# Exploring a minibinder's interface with phage protein CII

The starting design is a 64-residue minibinder that lays one strand along a loop of its target, phage regulatory protein CII (CP76) from Pseudomonadota. Every structure and binding outcome here is computed, and nothing is measured.

Target: MRIKDLSFYQRKAAMADLIERVGGPTRAGQLLTVTQQLMSRVKDRDDPTMLTLDGKLALELECGEPVVTRVEAELLGFRLEPIARPVAEPDGTPFDAHAAVMAEVADLCRSFSRSVADGKYSRTDAVTVGRDLAELRRSIERFDRVHAAILAGVSA

Starting binder: DVVEIEELDYGIEIRFKNGNILEVFYDYEVELYNKDGFVVLESFYDEDISISEAVREAIERFAD

Predicted complex (target, then binder):
Amino acid sequence: MRIKDLSFYQRKAAMADLIERVGGPTRAGQLLTVTQQLMSRVKDRDDPTMLTLDGKLALELECGEPVVTRVEAELLGFRLEPIARPVAEPDGTPFDAHAAVMAEVADLCRSFSRSVADGKYSRTDAVTVGRDLAELRRSIERFDRVHAAILAGVSA
Amino acid sequence: DVVEIEELDYGIEIRFKNGNILEVFYDYEVELYNKDGFVVLESFYDEDISISEAVREAIERFAD
């Protein structure tokens, strides 16, 4: 790979953003055990120095956002979907999580039925149904986390 | 800052006093290992320059 291309500059910009999100070149250098001057070169749009897979992943894990990975996915025609939110929100019991999934299924069924009642599926309908799909996906992810926690407790 | 330079089958390896290792590949790639053994940075050099010029430039770019 000897010639800079458009994806190179897009990835460099994402790497510059990532370095700032972890706290700047000094902090990023400490995390990767290299000097802050090298991190400043990564931020320089015209400098060929880049983070590697290991380098970018380490910084992304530190700041909690897949800044460069998202750009790479978009270059390939994909979008990232978060799997889980790791904050202090309680997931509840297995019974609570199951009930939440069933409620979201009911909401989706209702919204889709209303959206196709006139025999058409408009952009507005797609937005509404899409919102309910996202909520269903999140409730399924919550139930999966509750299940995984039970299995981990039994396996320990 | 350079402690050792070694020629390998795939390129030239430079060891720095701080424990970092720079590898300049014959296929125009450059990689930097940190002292923990992870490849954390990379770059490239122009195919129009010699490997000797590429090594000199890489040492300057990656010197502490």
């Amino acid at each position: 790979m000897r010639i800079k291309d458009l994806s190179f500059y897009q990835r460099k910009a994402a790497m510059a953003d990532l370095i700032e999100r972890v706290g700047g070149p000094t902090r990023a250098g400490q995390l990767l055990t290299v000097t802050q001057q090298l991190m400043s070169r990564v931020k320089d749009r015209d400098d060929p120095t880049m983070l590697t897979l290991d380098g970018k992943l380490a910084l992304e894990l530190e700041c909690g956002e897949p800044v460069v990975t998202r750009v790479e996915a978009e270059l390939l025609g994909f979008r990232l979907e978060p799997i889980a939110r790791p904050v202090a929100e309680p997931d509840g019991t297995p019974f609570d999580a199951h009930a939440a999934v069933m409620a979201e299924v009911a909401d989706l069924c209702r919204s889709f039925s209303r959206s196709v009642a006139d025999g058409k599926y408009s952009r507005t309908d797609a937005v509404t149904v899409g919102r309910d799909l996202a909520e269903l996906r999140r409730s399924i992810e919550r139930f999966d986390r509750v299940h995984a926690a039970i299995l981990a407790g039994v396996s320990a | 800052d350079v402690v050792e330079i070694e020629e390998l089958d795939y390129g030239i390896e430079i060891r720095f006093k701080n424990g970092n290792i720079l590898e300049v590949f014959y296929d125009y790639e450059v990689e930097l290992y940190n002292k923990d053994g992870f490849v954390v940075l990379e770059s490239f050099y122009d195919e129009d320059i010699s490997i000797s010029e590429a090594v000199r430039e890489a040492i300057e770019r990656f010197a502490d």

On that strand, binder Val40 and Glu42 pair backbones with target Thr52 and Met50, while binder Leu41 and Phe44 supply side-chain packing. A binder loop meets target Thr33, and the binder's helix rests against target Leu38 and Arg41.

Each mutant is built from and compared with the template, the best design so far. Residues belong to the binder unless marked as the target's.

## The pairing strand and neighbouring helix

Q: Val39 hydrogen-bonds through its backbone to target Thr52, Phe44 contacts target Arg2, Lys4, Phe8 and Pro48, and Phe62 meets target Leu38 and Thr49. Does V39S/F44Y/F62L leave affinity intact?

A: Yes, predicted affinity is intact, and the template stays. Ser39 keeps the backbone bond, Tyr44 retains target Arg2 and Pro48, and Leu62 only grazes the target.

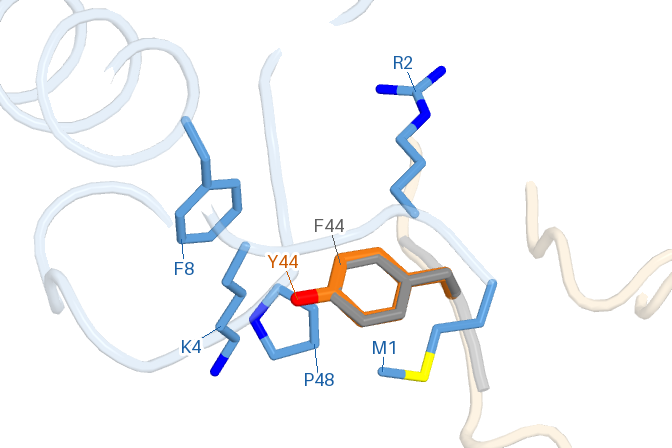
F44Y beside target Arg2, Lys4, Phe8 and Pro48, with the old side chain gray, the new one orange and target residues blue. Throughout, dashed lines are the polar contacts of just the one model drawn; a bond that most other predictions lack is treated as absent in the text.

Q: Glu42 lies against target Met50 and Thr52, Glu47 has no steady contact, and Glu60 brushes target Arg41. Does E42R/E47D/E60R lose affinity?

A: Yes, predicted affinity falls sharply, with no reliable pose. The added positive charge may suit this arginine-bearing surface poorly.

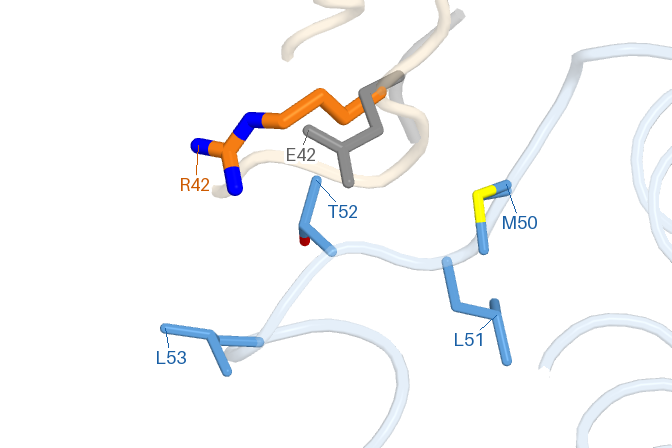
E42R overlaid on the template's pose, near target Met50 and Thr52.

Q: Leu41 nestles among target Leu38, Met39, Thr49 and Leu51, and Arg61 forms a salt bridge with target Asp47. Does E29W/L41M/F44I/R61I, which also changes Phe44 and noncontacting Glu29, make the binder stickier?

A: No, it is modelled as far less sticky, and its placement is uncertain. Altering three interface side chains together probably removes too much support.

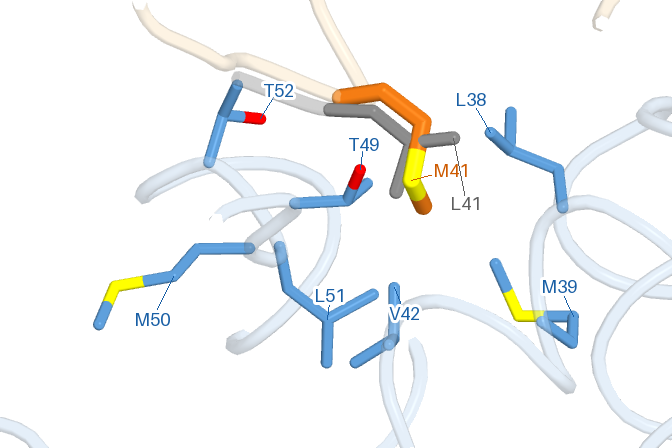
L41M among target Leu38, Met39, Thr49 and Leu51.

Q: Ser43 lightly touches target Pro48 and Thr49. Does S43Y leave affinity intact?

A: Yes, computed affinity holds, and the template is unchanged. Tyr43 leans on target Pro48, but Phe44 leaves target Phe8 and Pro48 and Glu42 stops packing against target Met50, suggesting an even trade.

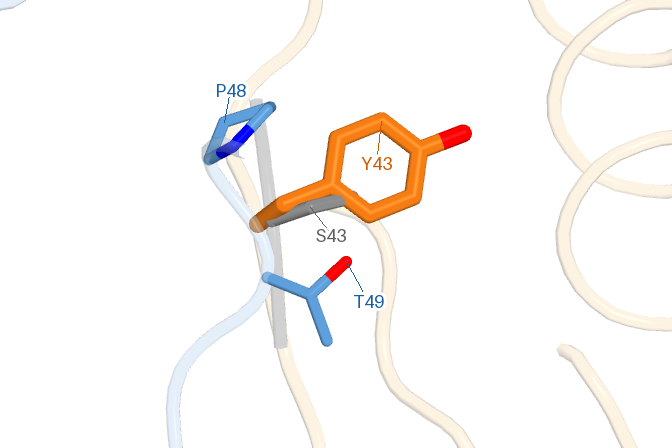
S43Y beside target Pro48 and Thr49.

Q: Does S43F, at the same lightly engaged serine, lose affinity?

A: Yes, predicted affinity is lost. Phe43 contacts target Pro48 and Thr49, while Phe44 again leaves target Phe8 and Pro48. Without tyrosine's hydroxyl, the ring may compensate less well.

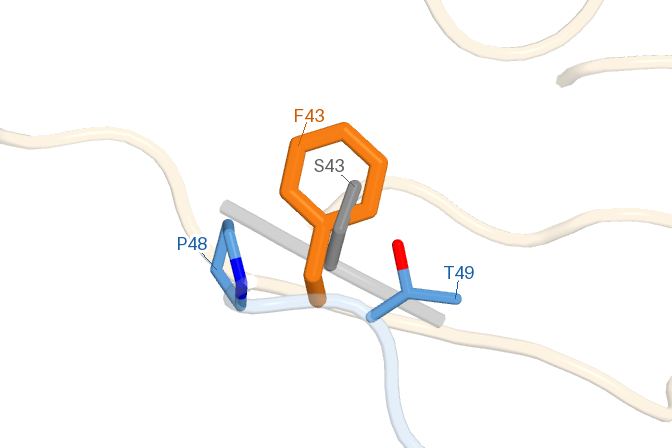
S43F beside target Pro48 and Thr49.

## The loop and the strand's far end

Q: Asp36 hydrogen-bonds to target Thr33. Does D36K make the binder stickier?

A: Yes, it is predicted to be stickier and becomes the template. Lys36 rests against target Thr33 without that hydrogen bond, so the contacts alone do not explain the gain.

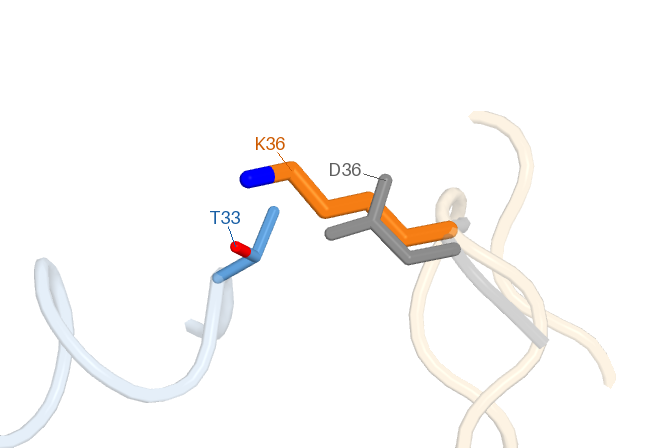
D36K next to target Thr33.

Q: Ser43 now grazes target Arg2, Pro48 and Thr49. Does S43Y leave this template's affinity intact?

A: No, modelled affinity drops. Tyr43 meets target Pro48, while its neighbours lose packing with target Met50, Lys4 and Phe8. The balance of this trade seems to depend on the surrounding sequence.

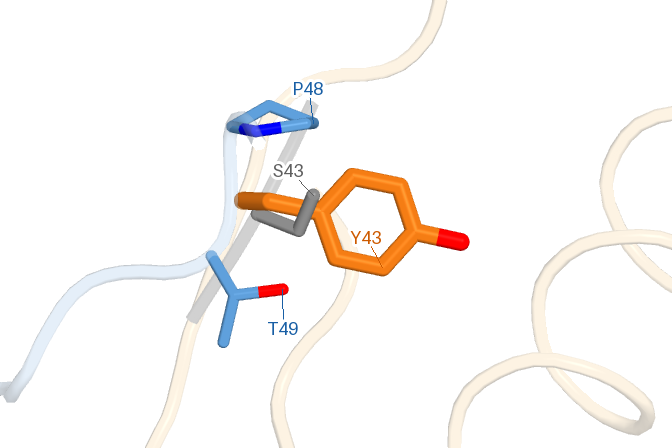
S43Y near target Pro48 and Thr49.

Q: Phe44 sits among target Arg2, Lys4, Phe8 and Pro48. Does F44Y alone lose affinity?

A: Yes, predicted affinity declines. Tyr44 loses target Lys4 and Phe8, and new hydrogen bonds from Ser43 and Arg61 to target Thr49 apparently fail to compensate. The hydroxyl may fit poorly, a cost that companion replacements could mask in the earlier mutant.

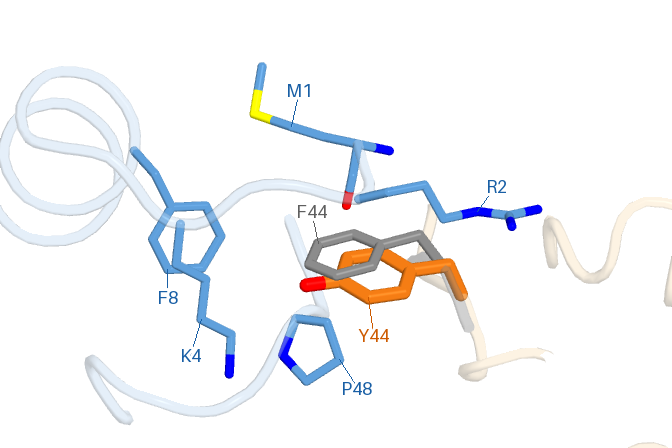
F44Y with target Arg2, Lys4, Phe8 and Pro48.

## The strand's centre and its surroundings

Q: Leu41 fills its largely nonpolar pocket, Val39 bonds to target Thr52, and Leu32 and Glu60 skim the target. Does L32M/V39R/L41D/E60D make the binder stickier?

A: No, it is computed to be far less sticky, with no dependable pose. Burying a charged aspartate at position 41 is a plausible cause, though it is not tested alone.

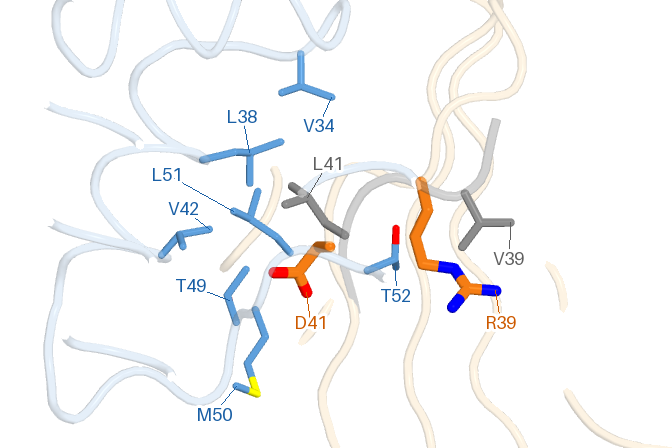
L41D and V39R overlaid on the template's pose, near target Leu38, Leu51 and Thr52.

Q: Val39 and Val40 bond to target Thr52, while Leu41 and Phe44 reach target Leu38 and Phe8, respectively. Does V39T/V40W/L41W/F44L leave affinity intact?

A: No, predicted affinity plunges, and no convincing complex emerges. Two adjacent tryptophans may be too bulky to let the backbones pair.

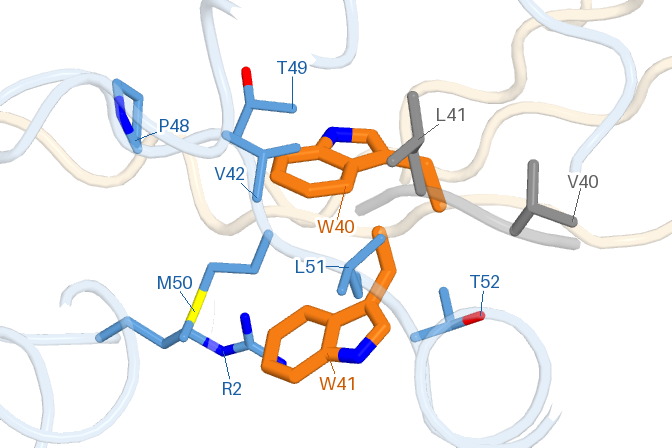
L41W and V40W overlaid on the template's pose, near target Thr49, Met50 and Leu51.

Q: Lys36 touches target Thr33, Val40 target Leu32, and Phe62 target Leu38 and Thr49, while Glu60 makes little contact. Does K36R/V40H/E60Q/F62A lose affinity?

A: Yes, a large loss is predicted, and the binder cannot be placed reliably. Polar histidine and small alanine could each weaken hydrophobic packing.

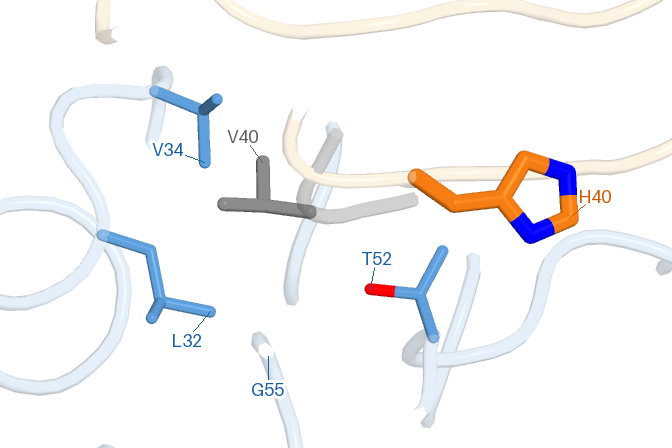
V40H overlaid on the template's pose, near target Leu32, Val34 and Thr52.

Q: Asn20 brushes target Thr33, Asp27 has no steady contact, and Ser43 grazes target Pro48. Does N20R/D27N/S43Y make the binder stickier?

A: No, it is modelled as less sticky. Arg20 makes only glancing contacts and Asn27 no steady ones. Tyr43 again meets target Pro48 as its neighbours lose packing, which may explain the decline.

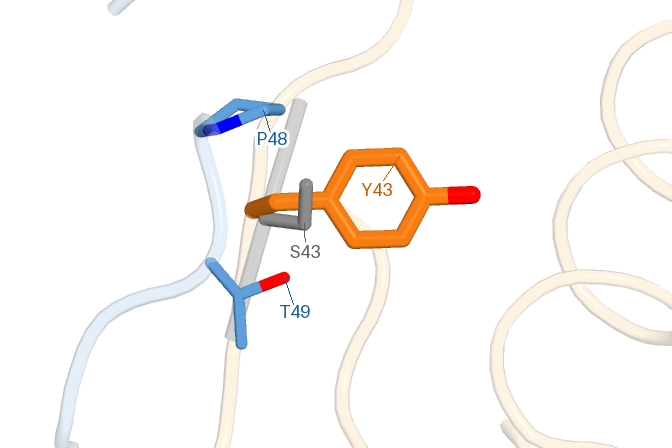
S43Y alongside target Pro48 and Thr49.

## The helix, tail and adjoining strand

Q: Val55, in the helix, has no steady target contact. Does V55A leave affinity intact?

A: No, computed affinity drops steeply. Ala55 also stays off the target, and Glu47 loses contact with target Met1, which hardly explains so large a fall. Valine may support the binder's own fold.

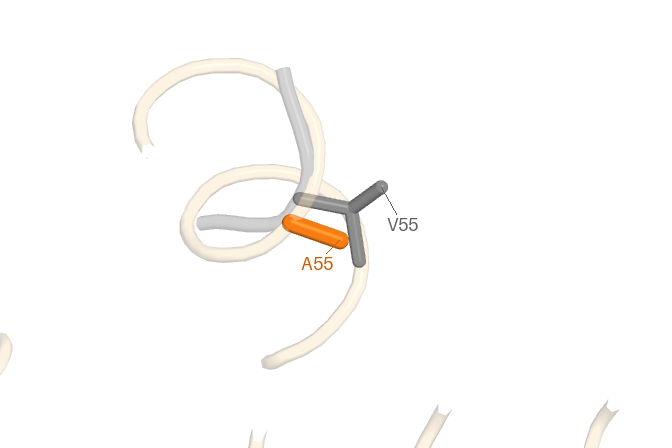
V55A, with no target residue close enough to draw.

Q: Asp64, at the tail, touches target Thr35, Val39 bonds to target Thr52, and Ser43 skims target Pro48. Does V39S/S43Y/D64Q lose affinity?

A: No, it gains predicted affinity and becomes the template. Ser39 keeps the backbone bond, Tyr43 makes its usual trade, and Gln64 reaches target Thr35, Gln37 and Leu38. The longer, neutral glutamine may help, but its effect is not isolated.

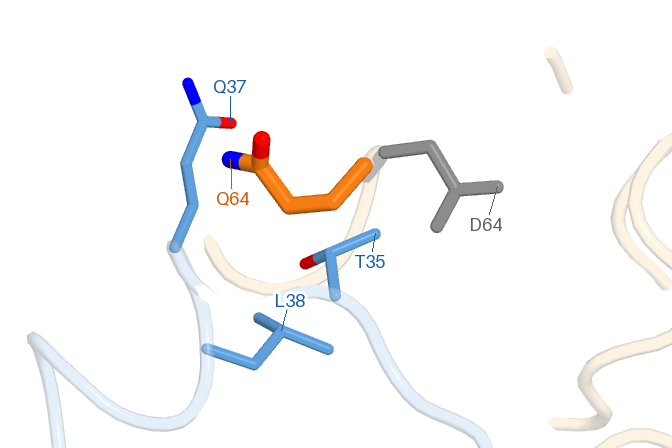
D64Q beside target Thr35, Gln37 and Leu38.

Q: Val40 contacts target Leu32 and Thr52, Phe44 now just brushes target Arg2, and Glu60 has no steady contact. Does V40I/F44Y/E60R make the binder stickier?

A: No, it is predicted to be about equally sticky, so the template stays. Ile40 adds target Val34 and Tyr44 meets target Met1, while Gln64 loses target Leu38. These shifts may cancel.

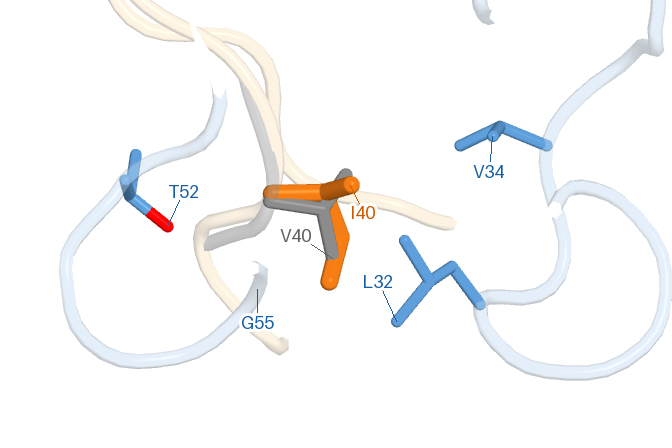
V40I near target Leu32, Val34 and Thr52.

Q: Phe62 lies against target Leu38 and Thr49, Glu31 grazes target Thr52, and Phe16 and Ser52 lack steady contacts. Does F16L/E31Y/S52E/F62L leave affinity intact?

A: No, modelled affinity actually increases, and this becomes the template. Leu62 keeps only target Leu38, and the other new residues make no steady target contact. The gain may reflect better fit.

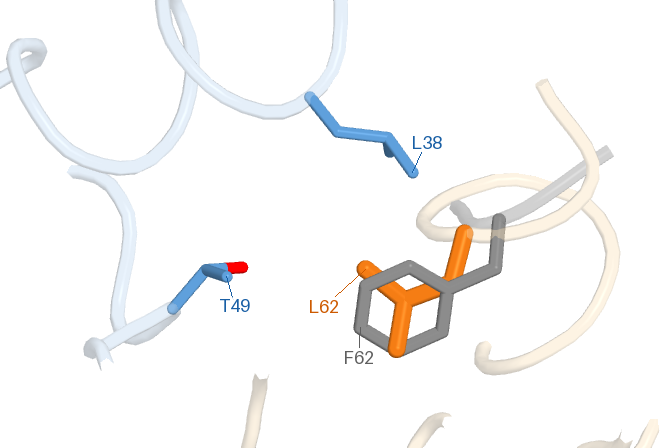
F62L beside target Leu38 and Thr49.

Q: Lys36 touches target Thr33, Glu42 pairs with target Met50, Arg61 bridges to target Asp47, and Leu62 meets target Leu38. Does K36L/E42R/R61K/L62Y lose affinity?

A: Yes, much of the predicted affinity is lost. Leu36 keeps its contact and Tyr62 hydrogen-bonds to target Thr49, but Arg42 approaches target Arg11 and Lys61 lacks the salt bridge. Repulsion and the missing charge pair probably contribute.

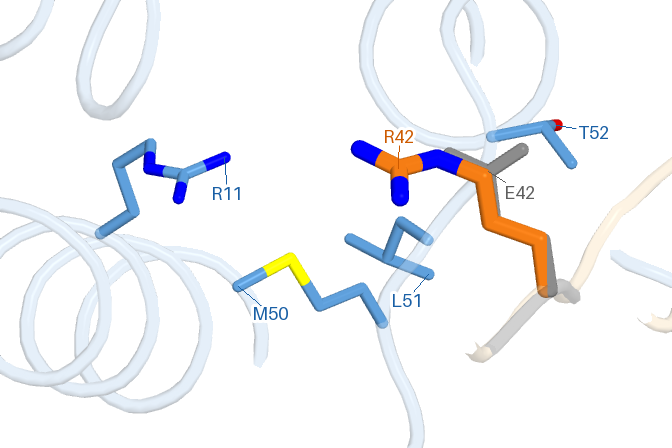
E42R near target Arg11, Met50 and Thr52.

Q: Leu62 rests on target Leu38. Does L62F make the binder stickier?

A: No, it is computed to be less sticky. Phe62 regains target Thr49, but Arg61 loses its backbone hydrogen bond to target Arg41. This single reversal suggests that the smaller leucine seats the helix better in this template.

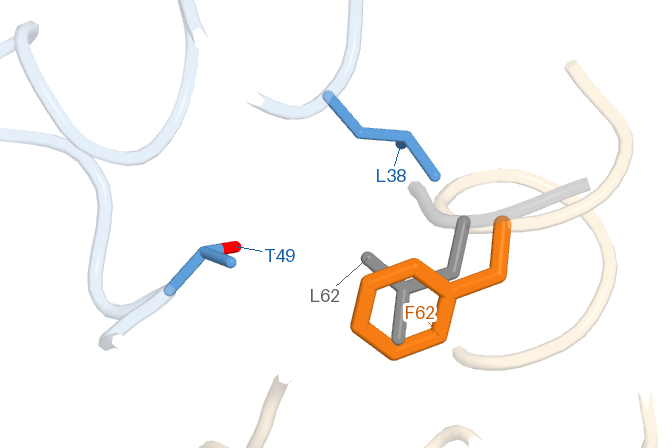
L62F beside target Leu38 and Thr49.

Q: Ser39 bonds to target Thr52, Leu41 fills its pocket, Phe44 touches target Arg2, and Glu47 skims target Met1. Does S39G/L41Q/F44A/E47A leave affinity intact?

A: No, predicted affinity drops greatly. Gln41 stays in the pocket and hydrogen-bonds to the backbone of target Leu38, but that may not repay burying a polar amide. Flexible Gly39 and the two alanines could also contribute.

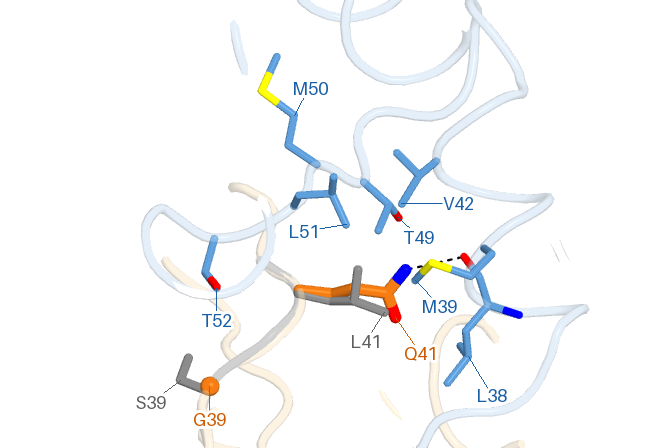
L41Q and S39G with target Leu38, Met39, Val42 and Thr52.

## What this target wants

The best design carries F16L/E31Y/D36K/V39S/S43Y/S52E/F62L/D64Q and is predicted to bind far better than the start, with a confidently modelled interface.

Final binder: DVVEIEELDYGIEIRLKNGNILEVFYDYEVYLYNKKGFSVLEYFYDEDISIEEAVREAIERLAQ

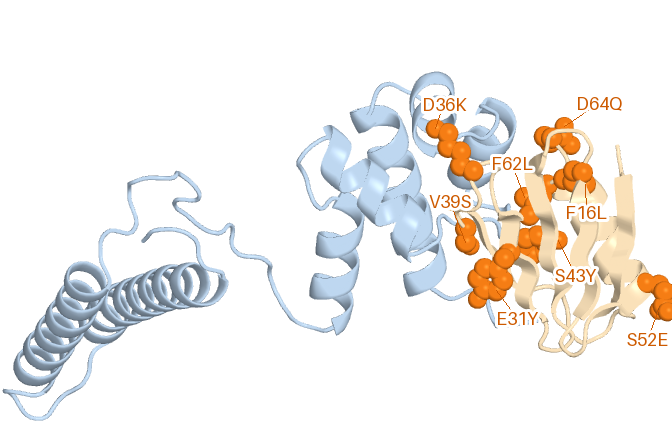
The final complex, with the target pale blue, the binder pale orange and side chains that differ from the start as orange spheres.

The predictions favor a strand whose backbone pairs with target Met50 and Thr52, with valine or isoleucine at position 40 and leucine at 41, in the pocket lined by target Leu38, Met39 and Leu51. Position 39 bonds through its backbone and accepts valine or serine. On the helix, they favor Arg61 opposite target Asp47, Leu62 against target Leu38, and Val55 despite its lack of target contact. Lysine is preferred to aspartate at 36, while Tyr43 and Gln64 are supported only in combination with Ser39.

The predictions discourage polar or oversized side chains at 40 and 41, arginine at 42 near target Arg11, and replacing Arg61, although this evidence all comes from mutants with several replacements. Aromatic changes at 43, 44 and 62 also call for care, because a new contact there can cost a neighbour its own.